# Mutating a minibinder against SixA

The target is the phosphohistidine phosphatase SixA from Amphritea.

Target sequence: MKLVLLRHGEAGFDAISDEQRSLTANGRLRLEQMLEQHCGLLDDVERAVHSPYLRTCQTAELVNQYRETELQALSLLTPESSAAAVIEWLALQPDQALLLVTHQPLIGNLVSLLCEGDLSRPEPMLPGAMAVIELEFLAAGLGRLQMQVR

Starting binder: NQNLEKIRKLYRRVRRRWLRWRDSPSERERRRAKYLKKALEMMEDFFRERGVDVAAVIAEDDEDDLD

Backbone model:
Amino acid sequence: MKLVLLRHGEAGFDAISDEQRSLTANGRLRLEQMLEQHCGLLDDVERAVHSPYLRTCQTAELVNQYRETELQALSLLTPESSAAAVIEWLALQPDQALLLVTHQPLIGNLVSLLCEGDLSRPEPMLPGAMAVIELEFLAAGLGRLQMQVR
Amino acid sequence: NQNLEKIRKLYRRVRRRWLRWRDSPSERERRRAKYLKKALEMMEDFFRERGVDVAAVIAEDDEDDLD
């Protein structure tokens, strides 16, 4: 499996709730610049699964302007969700390549758990950063981090 | 098939790393070894489901991991 992990773009704090925080203009601009350079990494992705939070929905919609995918909301991708639970869910998916759009701290924990088998050193990922992981077998510690782009 | 051959090689590479780290003086390496042990058990189940003998996989010769 090829797994692509994308942290939502920069989001504002002027919102009624955390779930309703939306991308800033700068966040959209930087995502567009990243996707202009790197959307080829998504050529084999048919499905983008994202957190139900507004900023991740907006990020996934922006990705679809560059590479069309089937969008799916999944509550398992919220910031405080378990990286181990996400890996268990991934093991049930038929996709050969999959995009997940999610948040810190979950995204950093996913990268570290998949690639290092370790949760003590979460991978740093800035807003709008995208990581590509190759997995010959879907288990913690067996991932190979191929690249991280922003 | 090619997928099965890749997973046999992966299993031996992971097992060598697990053997190296399970008794490491580093707490971090010991924690990582616990996840690798779990991954090895999952791959062993994968082999058993396909009639592959795990002992035969372990006995196969392989080069050092280059990653």
């Amino acid at each position: 499996m090829k797994l692509v992990l994308l942290r939502h773009g920069e989001a504002g704090f002027d919102a009624i709730s955390d779930e309703q925080r939306s991308l800033t203009a700068n966040g959209r601009l930087r995502l567009e610049q990243m996707l202009e350079q790197h959307c080829g990494l998504l050529d084999d992705v048919e499905r983008a699964v994202h957190s139900p939070y507004l900023r991740t929905c907006q990020t996934a919609e922006l990705v679809n302007q560059y590479r069309e995918t089937e969008l799916q909301a999944l509550s398992l991708l919220t910031p405080e969700s378990s990286a181990a639970a996400v890996i268990e869910w991934l093991a049930l998916q038929p996709d050969q390549a999959l995009l997940l759009v999610t948040h810190q701290p979950l995204i950093g924990n996913l990268v570290s758990l998949l690639c290092e088998g370790d949760l003590s050193r979460p991978e740093p990922m800035l807003p709008g950063a995208m990581a590509v992981i190759e997995l010959e077998f879907l288990a913690a510690g067996l991932g190979r981090l191929q690249m991280q782009v922003r | 098939n090619q997928n099965l051959e890749k997973i046999r090689k992966l299993y031996r590479r992971v097992r060598r790393r697990w053997l190296r780290w399970r008794d490491s003086p580093s707490e971090r390496e010991r924690r990582r070894a616990k996840y690798l042990k779990k991954a090895l058990e999952m791959m062993e189940d994968f082999f058993r489901e396909r009639g592959v003998d795990v002992a035969a996989v372990i006995a196969e010769d392989d080069e050092d991991d280059l990653d």

All structures and binding effects described here are computed predictions, not experimental measurements.

## Step 1: Tyr35 to Arg

Tyr35, in the binder's second helix, packs against the target's Leu113, Gly117 and Ala140. With arginine there, the design is predicted to bind far worse, and no reliable binding pose emerges. This largely nonpolar patch probably suits a flat ring better than a flexible, charged side chain.

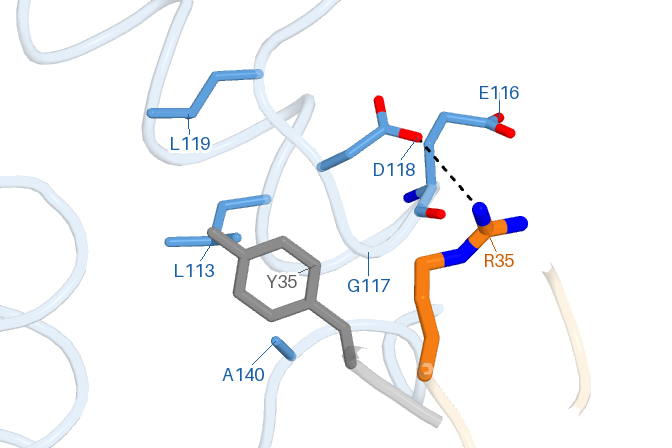
Tyr35 to Arg near the target's Leu113, Gly117 and Ala140, with the old side chain gray, the new one orange and target residues blue. Throughout, dashed lines are the polar contacts of just the one model drawn; a bond that most other predictions lack is treated as absent in the text.

## Step 2: Leu10 to Tyr, Arg13 to Lys, Val14 to Gln

All three lie in the binder's first helix. Leu10 grazes the target's Glu136, Phe137 and Leu142, Arg13 forms a salt bridge with Glu136, and Val14 rests on Leu142. The variant underperforms badly in silico and cannot be placed with confidence. A polar glutamine against leucine is one plausible cost, though the three effects cannot be separated.

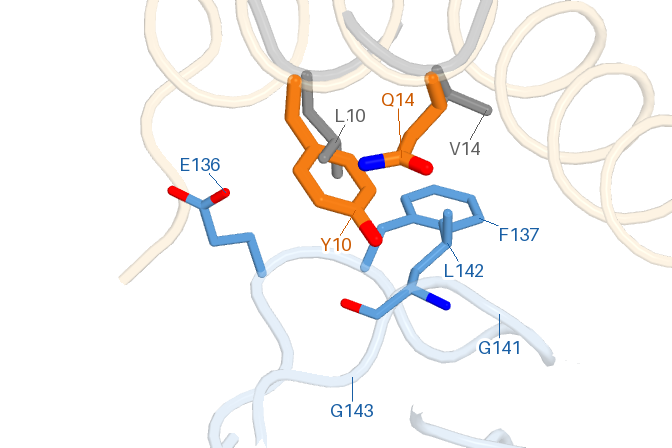
Leu10 to Tyr and Val14 to Gln, overlaid on the earlier pose beside the target's Glu136, Phe137 and Leu142.

## Step 3: Trp21 to Phe, Asp62 to Gly

Neither Trp21, in the binder's first helix, nor Asp62, in its tail, keeps a steady contact with the target. Predicted affinity decreases. The replacements make no lasting contacts either, while the binder's Arg28 stops packing against the target's Arg121. The contacts offer little explanation, and the effect may run through the binder's own fold.

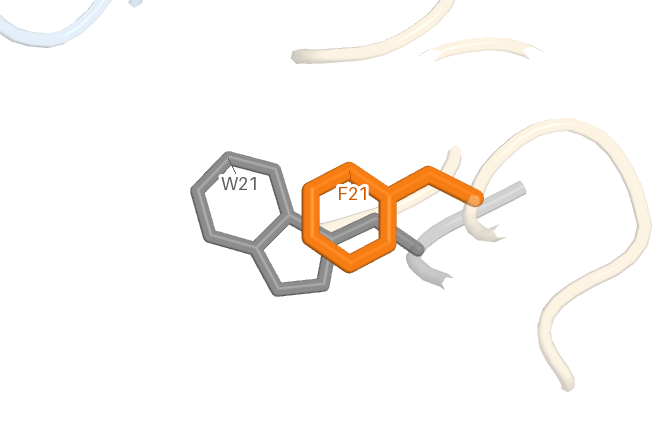
Trp21 to Phe, with no target residue near enough to draw.

## Step 4: Lys6 to Ser, Arg22 to Lys, Met43 to Leu

In the binder's first helix, Lys6 brushes the target's Glu136 and Arg22 has no stable contact. Met43, in the second, packs against the target's Phe137 and Leu142. This combination comes out behind in the prediction, with an uncertain pose. Met43 is the most involved in the interface and so the natural suspect, but this step does not isolate it.

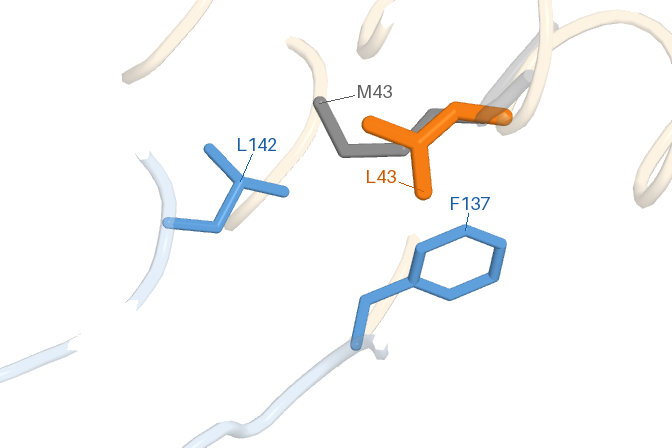
Met43 to Leu beside the target's Phe137 and Leu142.

## Step 5: Arg31 to Ser, Leu36 to Ala, Ala39 to Leu

Along the binder's second helix, Arg31 hydrogen-bonds to the target's Ser120, Leu36 lies against Gly141, and Ala39 sits on Leu142. The mutant is predicted to bind much worse, and its position on the target is unresolved. Shrinking residue 36 while enlarging residue 39 may spoil a close fit, and losing the arginine could add to the cost.

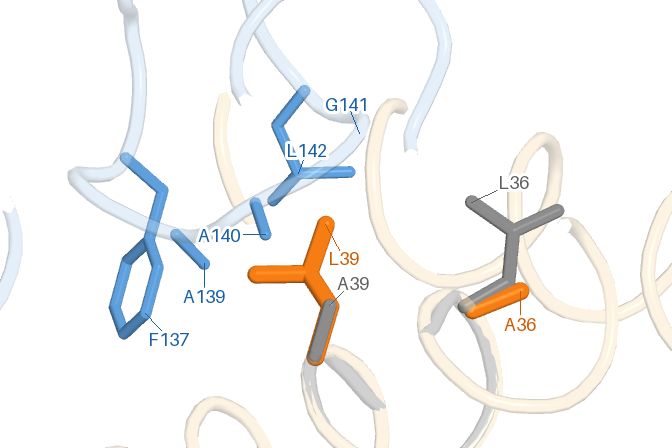
Ala39 to Leu and Leu36 to Ala, overlaid on the earlier pose near the target's Gly141 and Leu142.

## Step 6: Arg28 to Lys

Arg28, in the binder's second helix, forms a salt bridge with the target's Asp118 and packs against Arg121 despite their like charges. Lysine underperforms in silico and yields no dependable pose. Since the charge is preserved, arginine's reach and its broad, flat guanidinium group probably matter here.

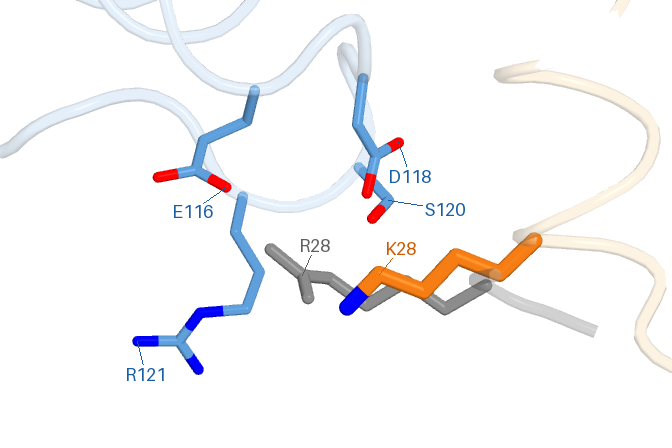
Arg28 to Lys near the target's Asp118 and Arg121.

## Step 7: Gln2 to Tyr, Arg32 to Lys

Gln2, in the binder's N-terminal loop, has no steady partner. Arg32, in the second helix, packs against the target's Glu116 and Asp118, and gives Glu116 both a salt bridge and a hydrogen bond to its backbone. Predicted affinity increases, and the pair is carried forward as the best design so far.

Tyr2 packs against the target's Glu136 and Phe137 and hydrogen-bonds to the backbone of Leu138. Lys32 keeps the packing and salt bridge, though not the hydrogen bond in this model. The tyrosine's added contacts are the likelier source of the gain, but neither mutation is tested alone.

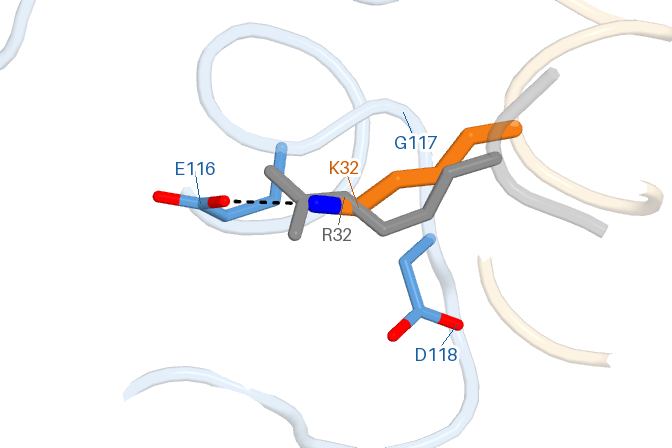
Arg32 to Lys beside the target's Glu116, Gly117 and Asp118.

## Step 8: Asn1 to Lys

The binder's first residue, Asn1, makes no persistent contact with the target. The lysine variant outperforms the best design so far in silico and takes its place. Lys1 hydrogen-bonds to the backbone of the target's Gln93, which suggests that a long side chain with a donor at its tip helps tether the binder's end to this loop.

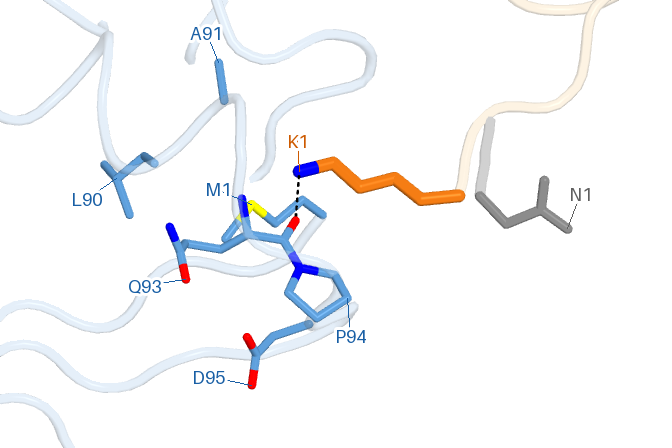
Asn1 to Lys near the target's Gln93, Pro94 and Asp95.

## Step 9: Met43 to Leu

This mutation now appears alone, in a binder whose Met43 packs against the target's Phe137. Predicted affinity decreases sharply. Leu43 still touches Phe137, but three other contacts disappear: the salt bridge from the binder's Arg28 to the target's Asp118, and the packing of Lys32 on Glu116 and of Tyr35 on Leu113. Branched leucine may fit less easily than pliable methionine and shift the whole second helix, which could also account for step 4.

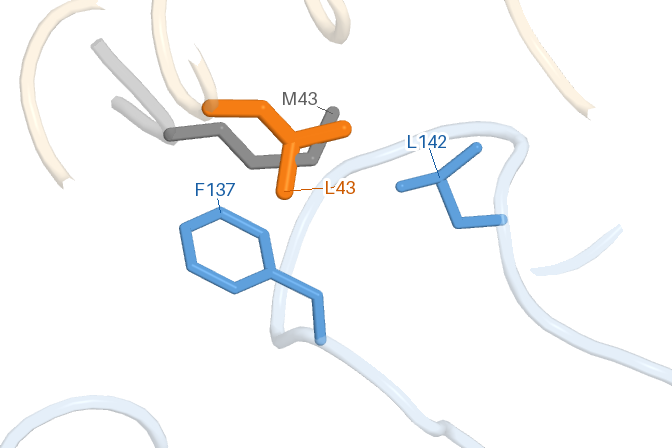
Met43 to Leu next to the target's Phe137 and Leu142.

## Step 10: Tyr2 to Glu, Arg31 to Lys

The binder's Tyr2 lies against the target's Glu136 and Phe137 and bonds to the Leu138 backbone, whereas Arg31 by now only skims Gly117 and Asp118. The pair comes out far behind in the prediction. Neither new residue holds a contact. Position 2 probably matters more, since glutamate removes the ring and brings a negative charge toward the target's Glu136.

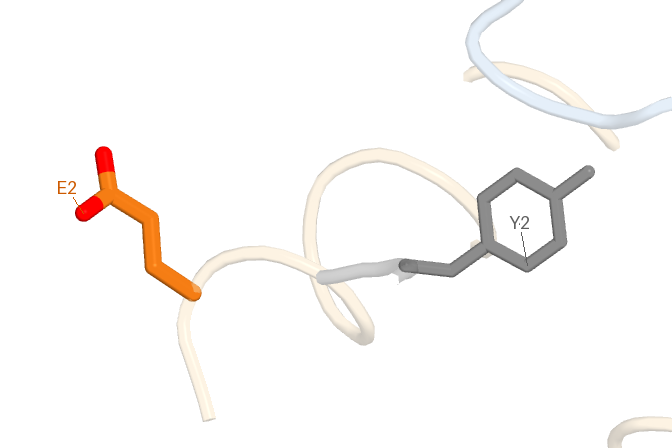
Tyr2 to Glu, with the old binder overlaid on the new pose and no target residue close enough to draw.

## Step 11: Lys1 to Arg

The binder's Lys1 hydrogen-bonds to the backbone of the target's Gln93. Arginine leaves predicted affinity about unchanged, so lysine stays. Arg1 reaches the backbones of both Gln93 and Asp95, but the extra bond brings no evident benefit. Either long, basic side chain seems to serve.

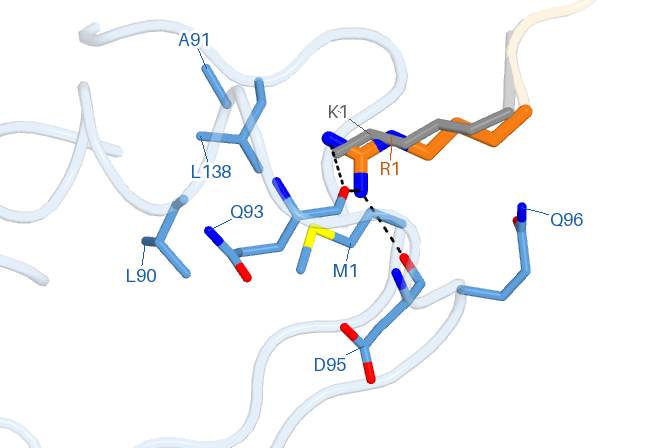
Lys1 to Arg near the target's Gln93 and Asp95.

## Step 12: Lys1 to Met, Arg28 to Phe, Leu36 to Ile

The binder's Lys1 bonds to the target's Gln93 backbone, Arg28 pairs with Asp118 and lies against Arg121, and Leu36 only lightly meets Gly141 and Leu142. Together the mutations underperform by a wide margin in silico, leaving no trustworthy pose. Methionine and phenylalanine cannot supply the side-chain hydrogen bond and salt bridge they replace, a likely reason, although isoleucine may contribute too.

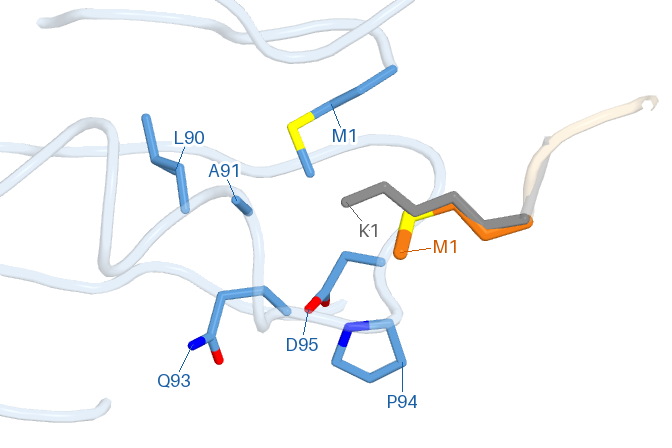
The binder's Lys1 to Met near the target's Gln93, Pro94 and Asp95.

## Step 13: Lys32 to Trp, Phe46 to Leu

In the binder's second helix, Lys32 packs against the target's Glu116 and Asp118 and forms a salt bridge with Glu116, while Phe46 rests on Phe137. The design is predicted to bind far worse and finds no convincing placement. Tryptophan puts neutral bulk against an acidic patch and leucine gives up an aromatic pairing, so either or both could be responsible.

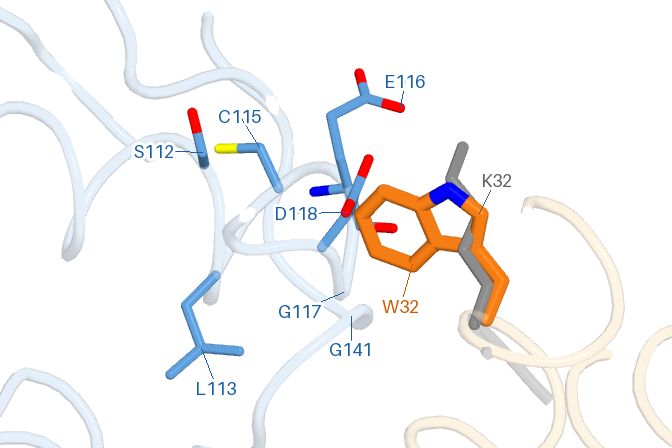
Lys32 to Trp, overlaid on the earlier pose near the target's Glu116, Gly117 and Asp118.

## Step 14: Met42 to Arg, Phe46 to Trp, Asp65 to Pro

Met42, in the binder's second helix, packs against the target's Phe137 and Ala139. Phe46 also meets Phe137, and Asp65, in the tail, has no steady contact. This variant comes out ahead in the prediction and becomes the best design so far.

Arg42 still packs against the target's Phe137 and now also against Glu88, with which it forms a salt bridge. Trp46 stays on Phe137, and Pro65 has no stable partner. The binder's Arg28 loses its packing on the target's Arg121, so that contact appears dispensable. The new salt bridge and the larger ring are both plausible contributors, but their shares are unknown.

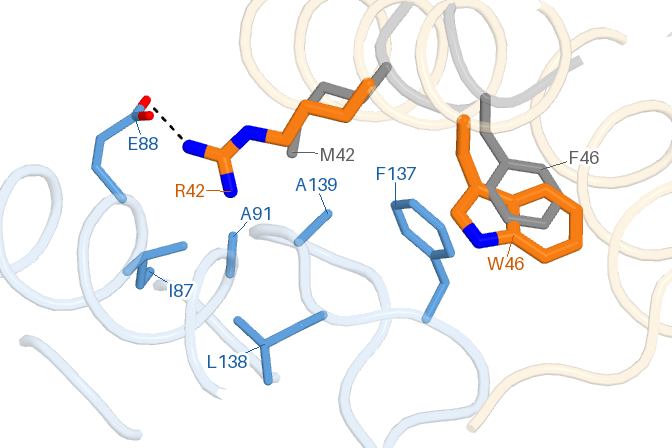
Met42 to Arg and Phe46 to Trp around the target's Glu88, Phe137 and Ala139.

## Step 15: Lys1 to Thr, Arg42 to Trp

The binder's Lys1 bonds to the target's Gln93 backbone, and Arg42 spans Phe137 and Glu88, pairing with the latter's charge. Predicted affinity decreases steeply, and the pose becomes uncertain. Threonine is probably too short for lysine's bond, while tryptophan cannot form the salt bridge and may crowd a site that accommodates slender methionine or arginine.

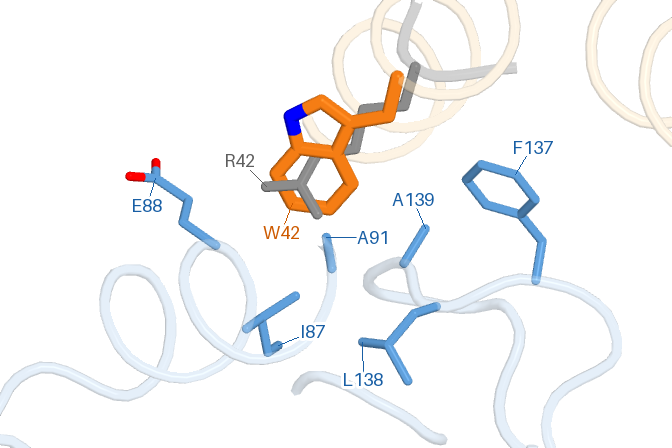
Arg42 to Trp near the target's Glu88, Phe137 and Ala139.

## Step 16: Lys1 to Ser, Arg13 to Gln

Here the binder's Lys1 again holds the target's Gln93 backbone, and Arg13 forms its salt bridge with Glu136. The mutant is predicted to bind worse than the best design so far. Ser1 instead bonds through its own backbone to the target's Gln96, and Gln13 has no steady contact. The binder's Arg42 also trades its salt bridge with the target's Glu88 for a hydrogen bond to the Leu138 backbone. Losing two salt bridges is a reasonable explanation, though it cannot be assigned to one mutation.

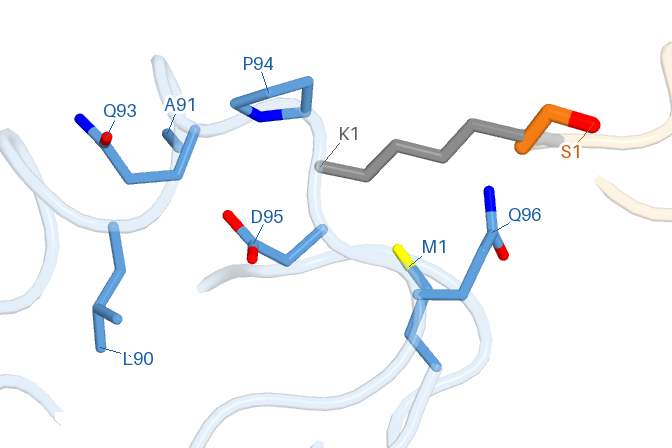
Lys1 to Ser near the target's Gln93, Asp95 and Gln96.

## The resulting design

The best design overall comes from step 14 and carries Asn1 to Lys, Gln2 to Tyr, Arg32 to Lys, Met42 to Arg, Phe46 to Trp and Asp65 to Pro. It is predicted to bind far better than the starting binder, and its interface is modelled with confidence.

Final binder: KYNLEKIRKLYRRVRRRWLRWRDSPSERERRKAKYLKKALERMEDWFRERGVDVAAVIAEDDEDPLD

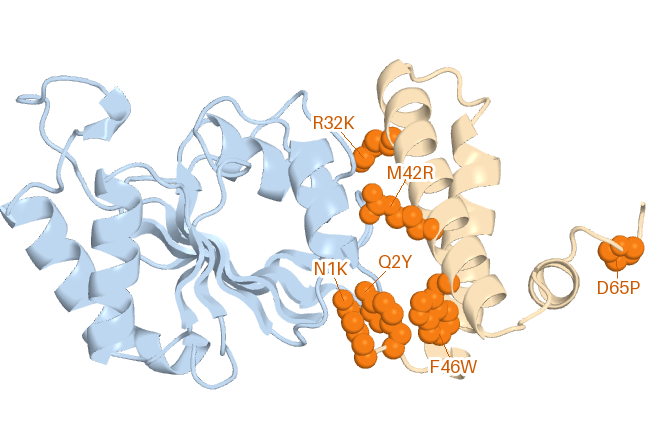
The whole final complex, with the target pale blue, the binder pale orange and the side chains that differ from the start as orange spheres.

## What SixA wants from a binder

The predictions favor a nonpolar core around the target's Phe137 and Leu142. The binder's Tyr2, Ile7, Leu10, Arg42, Met43 and Trp46 surround Phe137, while the small Val14 and Ala39 cover Leu142. Nearby, Tyr35 lies over the target's Leu113, Gly117 and Ala140. Single mutations support keeping methionine at 43 and tyrosine at 35, and the aromatic rings at 2 and 46 have support only from combined mutations.

Around this core, the predictions favor basic side chains facing the target's acidic ones: Arg13 to Glu136, Arg28 to Asp118, lysine or arginine at 32 to Glu116, and Arg42 to Glu88. At binder position 1, lysine or arginine can reach the backbone of the target's Gln93.

The clearest things to avoid in the binder are arginine at 35, leucine at 43 and lysine at 28, the last two despite looking conservative. More tentatively, the predictions disfavor an acid at position 2, added bulk or polarity against the target's Leu142, and neutral replacements for the basic residues that form the salt bridges.